Side-chain swaps in a minibinder against an integrating conjugative element protein

The target was an integrating conjugative element protein from Halomonadaceae.

Target sequence: MERHHPRRWLAAFGLCACLVGPALAEPAIEVFTTAGEPAVNVPSGVAVIELDAPGRLDAELSQDLPADPDVAAALMRERMSTPEWQETADRYADSYLGLARAWQLGLEKVPAVVIDGRYVIYGQPDVAEALREAERLMGQEGRR

Starting binder: MTTLEILKKIFEEATFLYENYGEDEPEEEDEDGDRRYISADYFVQKHLPKLKALIEYLEEKEKQ

Folding the sequences together gives this model.
């Protein structure tokens, strides 16, 4: 079963590409993983997306919070009011964009190596090996 | 699309999926299961309120 979500979800992400006109290209290779099971042998320039990033950021922020939830909430509101919070907000946004991309692609699990936004090799954290496997499969189908 | 526009679409789509399909999605209970990071139920339960707060922060920042 390739699809994990209703088609409406996937169609919503595909809608905007036509309106911009300039070079909106799918990345040739995208790697989805977690920090606990890192990808290895990743070619330069290949995007690596860690899907546990939002949770790790939560853990970072929680380490210095008091146990009292009202005091913790007040401290967090204070931190969010500072100019320094902008960097943290950007880190959260980036982490959620990575998850959104995995949803757009309909990924079922990690690790996943995605080629041309279409082909997925699951369960192989060695990216060079995953790409060799993908080339064999695509070569059998007459690619090129 | 801007980052903020993308996050808003994710929030809207995730909310719709949860309201219409959340109880029908497969459950993930395995902490080592890599599938949990992608499931809609996990996303809604763990991230949707935080995503909403992030969207509100970024909207306020753009006004200022």
């Amino acid at each position: 079963m390739e699809r994990h979500h209703p088609r409406r979800w996937l169609a919503a992400f595909g809608l905007c590409a036509c309106l911009v006109g300039p070079a909106l290209a799918e990345p040739a290779i995208e790697v989805f993983t977690t920090a606990g099971e890192p990808a290895v042998n990743v070619p330069s320039g290949v995007a690596v997306i860690e899907l546990d990033a939002p949770g790790r950021l939560d853990a970072e922020l929680s380490q210095d919070l008091p146990a009292d939830p009202d005091v913790a909430a007040a401290l967090m509101r204070e931190r969010m009011s500072t100019p320094e919070w902008q960097e943290t907000a950007d880190r959260y946004a980036d982490s959620y964009l990575g998850l959104a991309r995995a949803w757009q692609l309909g990924l079922e699990k990690v690790p996943a190596v995605v080629i041309d936004g279409r082909y997925v090799i699951y369960g192989q954290p060695d990216v060079a090996e995953a790409l060799r496997e993908a080339e064999r499969l695509m070569g059998q189908e007459g690619r090129r | 699309m801007t980052t903020l526009e993308i996050l808003k679409k994710i929030f809207e789509e995730a909310t719709f999926l949860y309201e219409n399909y959340g109880e029908d999605e497969p459950e993930e209970e395995d902490e080592d299961g890599d599938r949990r990071y992608i499931s809609a139920d996990y996303f809604v339960q763990k991230h949707l309120p935080k995503l909403k707060a992030l969207i509100e922060y970024l909207e306020e920042k753009e006004k200022q």

All structures and changes in binding described here were predicted by computation, not measured.

1. The first mutant, A40L, replaced an alanine in the binder's second helix that touched only target W103. The result was a large predicted gain, and this mutant became the baseline. The binder shifted, and L40 met target A102, W103 and L107 while forming a backbone hydrogen bond with E108. Binder I10 and E13 also reached target W103, although I6 and Y37 gave up contacts. Leucine probably filled a hydrophobic space that alanine was too short to occupy.

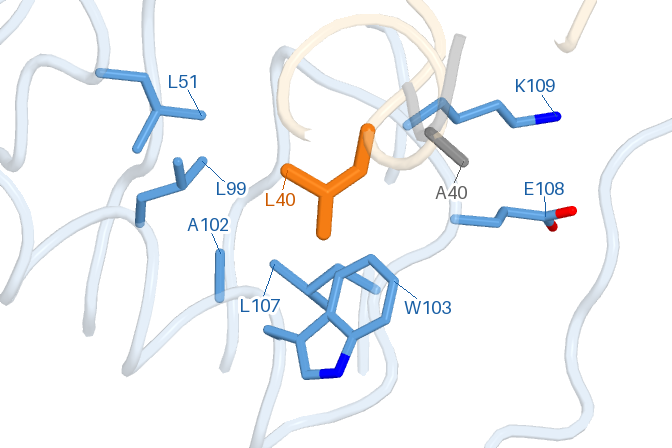
A40L near target A102, W103, L107 and E108, with the old binder overlaid on the new pose, the old side chain gray, the new one orange and target residues blue. Here and below, any dashes link polar atoms that lie close in one sampled model; a bond that most other predictions lack is treated as absent in the text.

2. L17A/V44A shortened a first-helix leucine that lay against target W103 and a second-helix valine that touched target L99 and W103. The modelled interface deteriorated sharply, so the baseline stayed. A44 kept the same partners, but A17 had no steady contact, and binder E13 lost its hydrogen bond to target W103. Thinner packing around the tryptophan was a likely cause, though neither swap was tested alone.

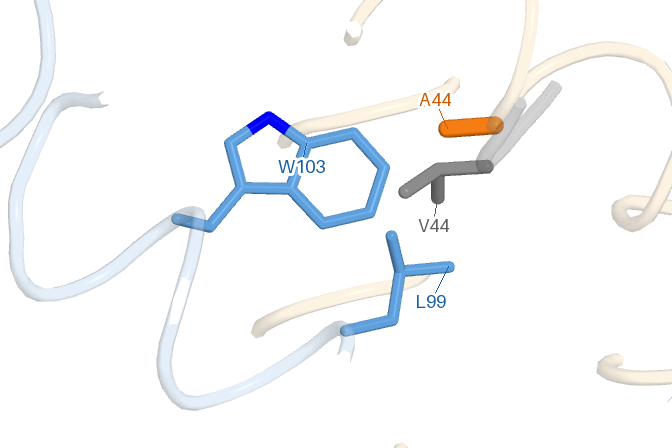
V44A beside target L99 and W103.

3. L40Y put an aromatic ring in place of the leucine nestled among target A102, W103 and L107. It was far inferior by the score and was dropped. In a shifted pose, Y40 touched only W103 and lacked the backbone bond to target E108. New contacts from binder D34 and Y37 did not compensate, suggesting that tyrosine was too bulky or rigid for the leucine's site.

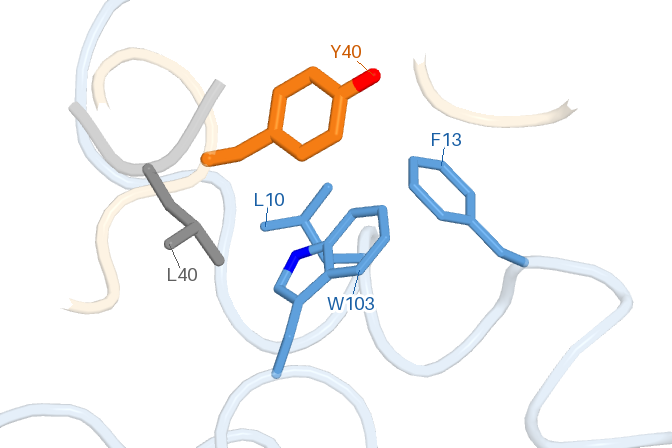
L40Y with target L10, F13 and W103, the old binder overlaid on the new pose.

4. I10L/L54F changed a first-helix isoleucine touching target A100 and W103, and a second-helix leucine lying along target A89, Y92, A93 and Y96. The modelled interface improved, and both swaps entered the baseline. Binder L10 added target L99, F54 kept the same neighbors, and binder T3, I6 and L7 gained contact with target L97. A better seated first helix or an aromatic ring beside the tyrosines could have helped, but the credit could not be divided.

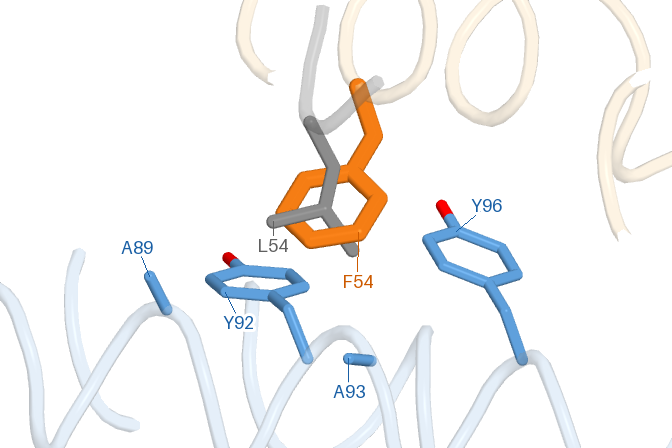
L54F among target A89, Y92, A93 and Y96.

5. L10F/V44E altered binder L10, which touched target L99, A100 and W103, and binder V44, which shared L99 and W103. The pair was expected to reduce affinity and was not kept. F10 retained its partners in a shifted pose, but E44 made no steady contact and binder E13 left target W103. Either a charge beside this hydrophobic patch or the extra bulk at position 10 may have been responsible.

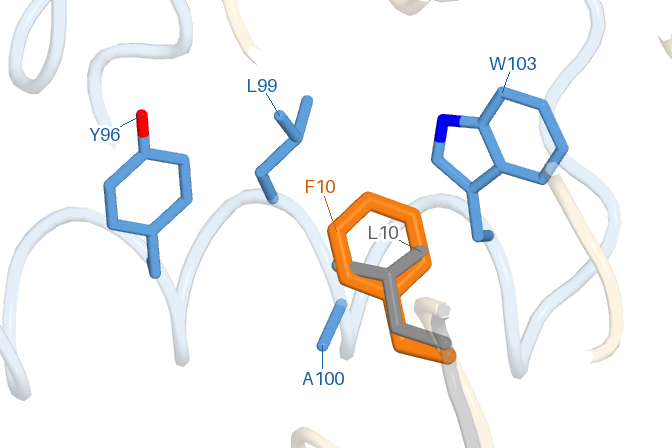
L10F near target Y96, L99, A100 and W103, the old binder overlaid on the new pose.

6. Y37R/L40M replaced a tyrosine in the binder's second strand, resting against target K109, Y122 and G123, along with the leucine beside target A102, W103 and L107. A predicted loss followed, leaving the baseline unchanged. R37 only grazed target V110 and G123, while M40 reached additional residues but left W103. Losing either the tyrosine's flat surface or the leucine's branched shape might have accounted for the result.

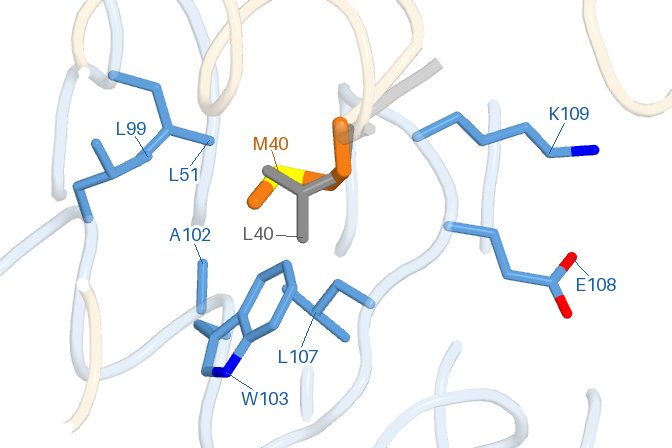
L40M among target L51, A102, W103, L107, E108 and K109.

7. I38F enlarged a second-strand residue whose backbone was hydrogen-bonded to that of target V110. This mutant was inferior by the score and was set aside. The backbone bond survived, but binder E28 lost its salt bridge to target K109, and binder D41 lost contact with target W103. The ring gained no partner and may have disturbed its surroundings.

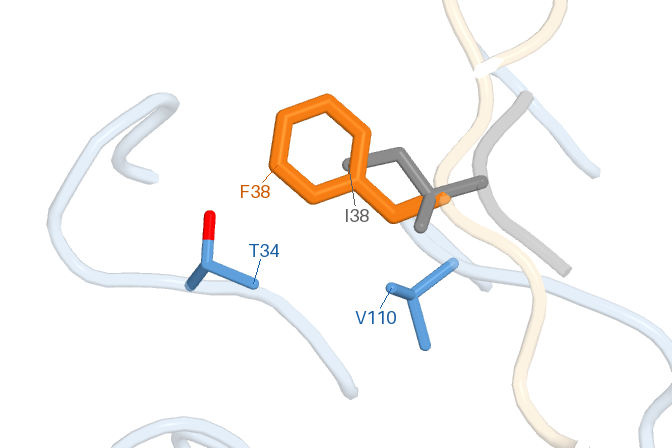
I38F beside target T34 and V110.

8. F43I exchanged a second-helix phenylalanine that contacted target L51 and D52. The swap was expected to enhance affinity and joined the baseline. I43 kept only target L51, and contacts elsewhere held steady. A compact aliphatic side chain perhaps fitted more easily than the ring, although the contacts alone did not explain the gain.

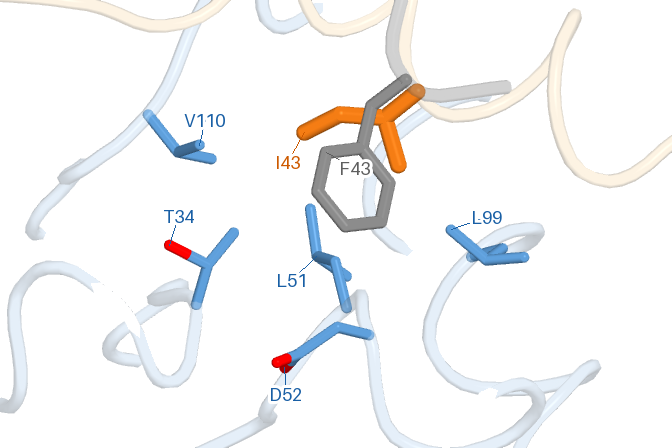
F43I near target T34, L51, D52, L99 and V110.

9. E23M changed a binder loop residue whose backbone made a hydrogen bond to target R3. Predicted binding was about the same, and the baseline stood. M23 had no lasting contact with the target, which suggested that this bond contributed little.

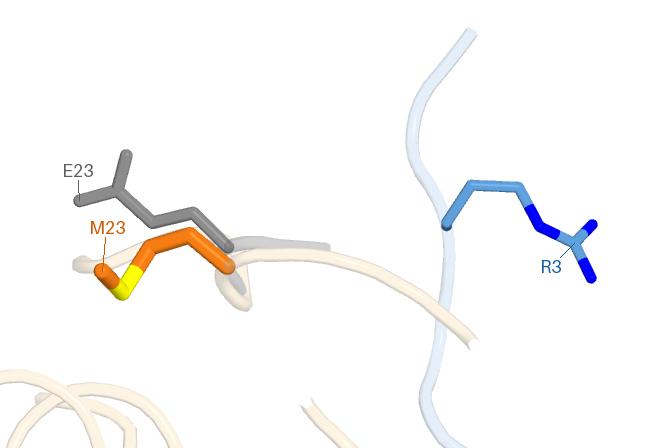
E23M beside target R3.

10. Y57Q replaced a tyrosine late in the second helix that leaned on target M80, W85 and A89. The mutant was level with the baseline by the score and was not adopted. Q57 retained only M80, while binder H47 gained a hydrogen bond to the backbone of target L51. Either the ring mattered little or the new bond offset its removal.

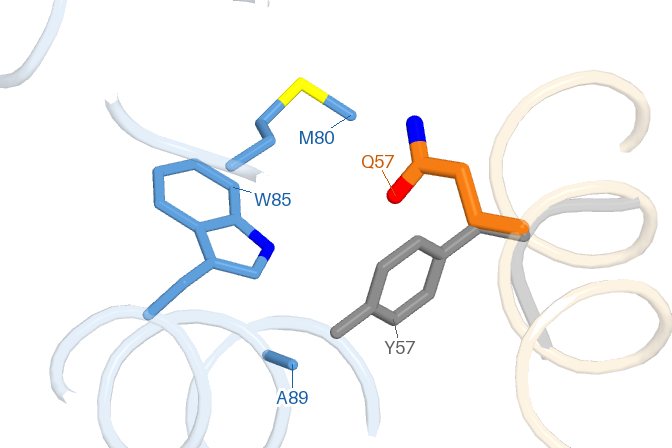
Y57Q with target M80, W85 and A89.

11. L40I moved the branch point of the side chain that sat against target A102, W103 and L107. There was no clear predicted change, so leucine stayed. I40 left W103 but kept A102, L107 and the backbone bond to target E108, and also reached target L51, K109 and V110. The site seemed to accept either branched hydrophobic residue of this size.

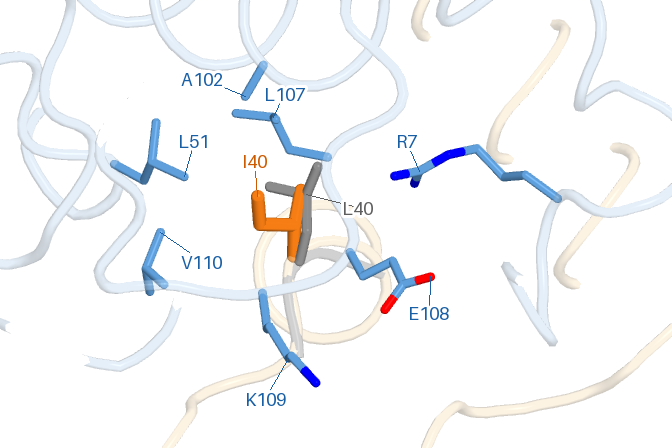
L40I among target L51, A102, L107, E108, K109 and V110.

12. I43V trimmed the second-helix isoleucine that touched target L51. Expected affinity hardly moved, and isoleucine was retained. V43 merely brushed target L51 and L99, while binder H47 gained a hydrogen bond to the backbone of target L51. Taken with F43I, this implied that modest size mattered more here than extensive contact.

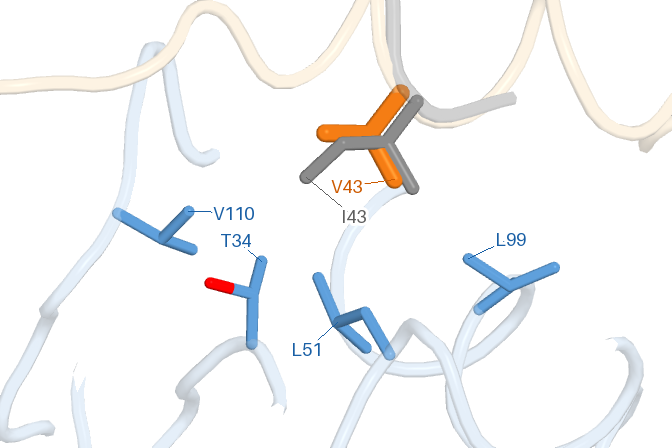
I43V near target T34, L51, L99 and V110.

13. K50F substituted a ring for the second-helix lysine that formed a salt bridge with target D58. The modelled interface was neither better nor worse, and the baseline remained. F50 made only glancing contact with target D58 and Y96, and binder H47 gained a hydrogen bond to the backbone of target G55. The salt bridge was apparently dispensable, as ion pairs often are when water competes for them.

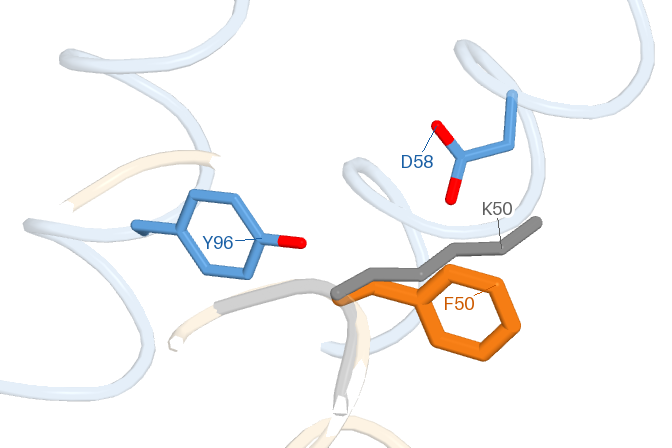
K50F beside target D58 and Y96.

14. Y37F removed the hydroxyl from the strand tyrosine lying against target K109, Y122 and G123. The prediction was essentially unchanged, and the swap was not carried forward. F37 kept all those partners, and binder L17 picked up target H5. The ring therefore seemed sufficient for this contact.

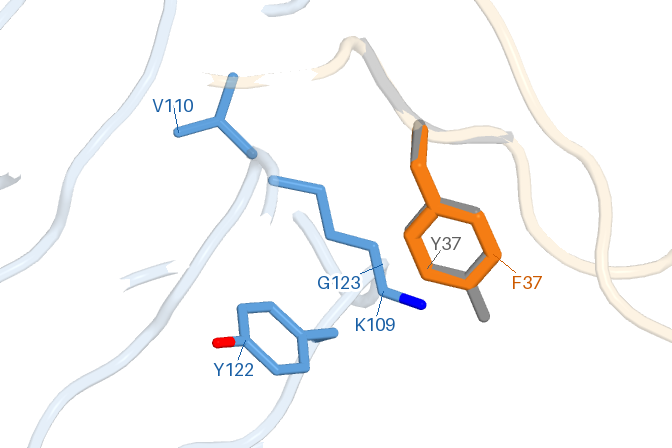
Y37F with target K109, V110, Y122 and G123.

15. L51W enlarged a leucine in the binder's second helix that rested on target Y96. It produced a large predicted loss and was rejected. W51 contacted target Y96, L99 and A100, and its backbone hydrogen-bonded to Y96. However, binder L10 lost target L99, binder F54 lost target A89, and binder E13 lost its hydrogen bond to target W103. The indole probably gained its own contacts by crowding out those of well-placed neighbors.

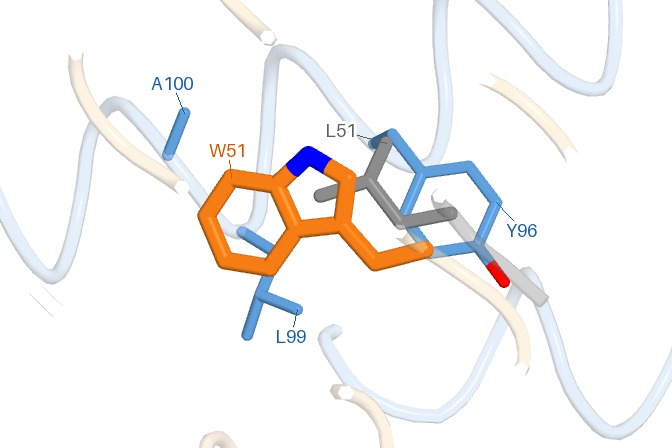
L51W near target Y96, L99 and A100.

16. T3F/F54V changed a first-helix threonine touching target L97 and the phenylalanine spanning target A89, Y92, A93 and Y96. The modelled interface deteriorated, and neither swap was kept. F3 spread across target A93, Y96, L97 and A100, but binder I6 and L7 left L97, and V54 no longer reached A89. Crowding at position 3, underfilling at position 54, or both could have explained the loss.

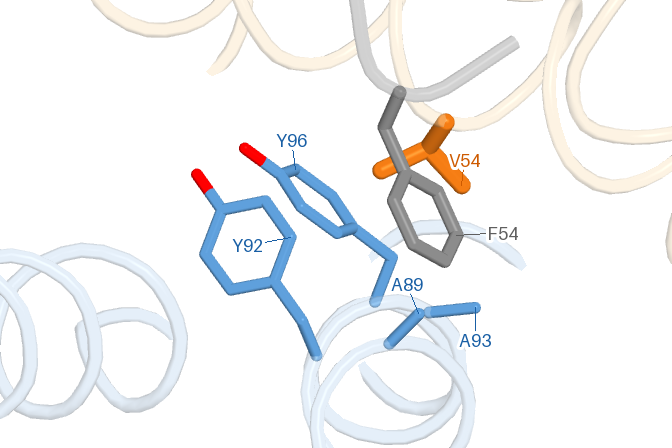
F54V among target A89, Y92, A93 and Y96.

17. L40E placed a carboxylate where leucine met target A102, W103 and L107. The swap was expected to reduce affinity greatly, and the baseline held. E40 touched only W103 and lost the backbone bond to target E108, while binder E28 and R35 lost interactions with target K109, Y122 and G123. The cost of burying a charge probably kept glutamate out of this hydrophobic site.

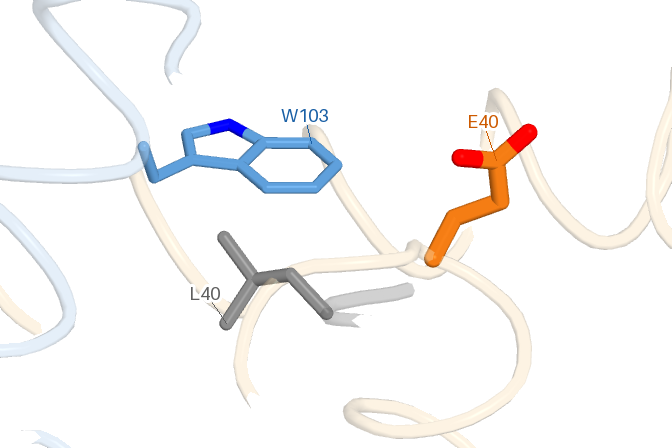
L40E beside target W103, the old binder overlaid on the new pose.

The best design overall was mutant 8, which carried I10L/A40L/F43I/L54F and was far superior to the starting binder by the score.

Final binder: MTTLEILKKLFEEATFLYENYGEDEPEEEDEDGDRRYISLDYIVQKHLPKLKAFIEYLEEKEKQ

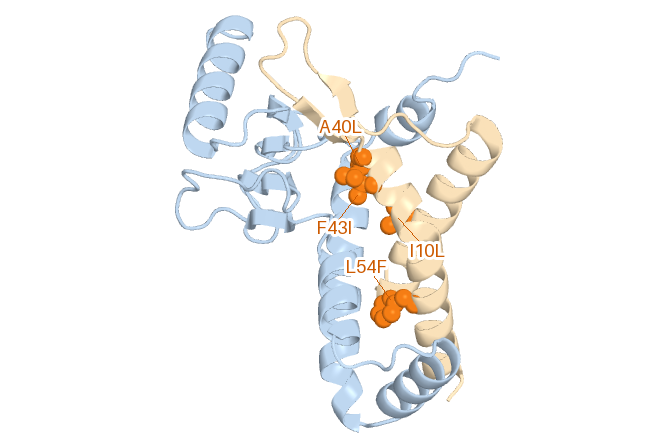
The whole final complex, with the target pale blue, the binder pale orange and the side chains that differ from the start shown as orange spheres.

The predictions favored a binder that covered the target's hydrophobic stretch from A89 to L107 with side chains of matching size. The clearest preference was for leucine or isoleucine at binder position 40, beside target A102 and L107 and backbone-bonded to E108. Alanine, tyrosine and glutamate all fared far worse there. Binder position 43 favored isoleucine or valine over phenylalanine. Binder L10 and F54 were favored as a pair, as was keeping L17 and V44 against target W103. At binder position 37, tyrosine and phenylalanine served equally well, while positions 23, 50 and 57 each tolerated a change of chemistry.

The predictions argued against large rings at binder positions 38 and 51. Less certainly, because these swaps came in pairs, they also disfavored phenylalanine at 3 or 10, arginine at 37, methionine at 40, glutamate at 44 and valine at 54. Extra contacts from a larger side chain brought no predicted benefit when they displaced the packing around it.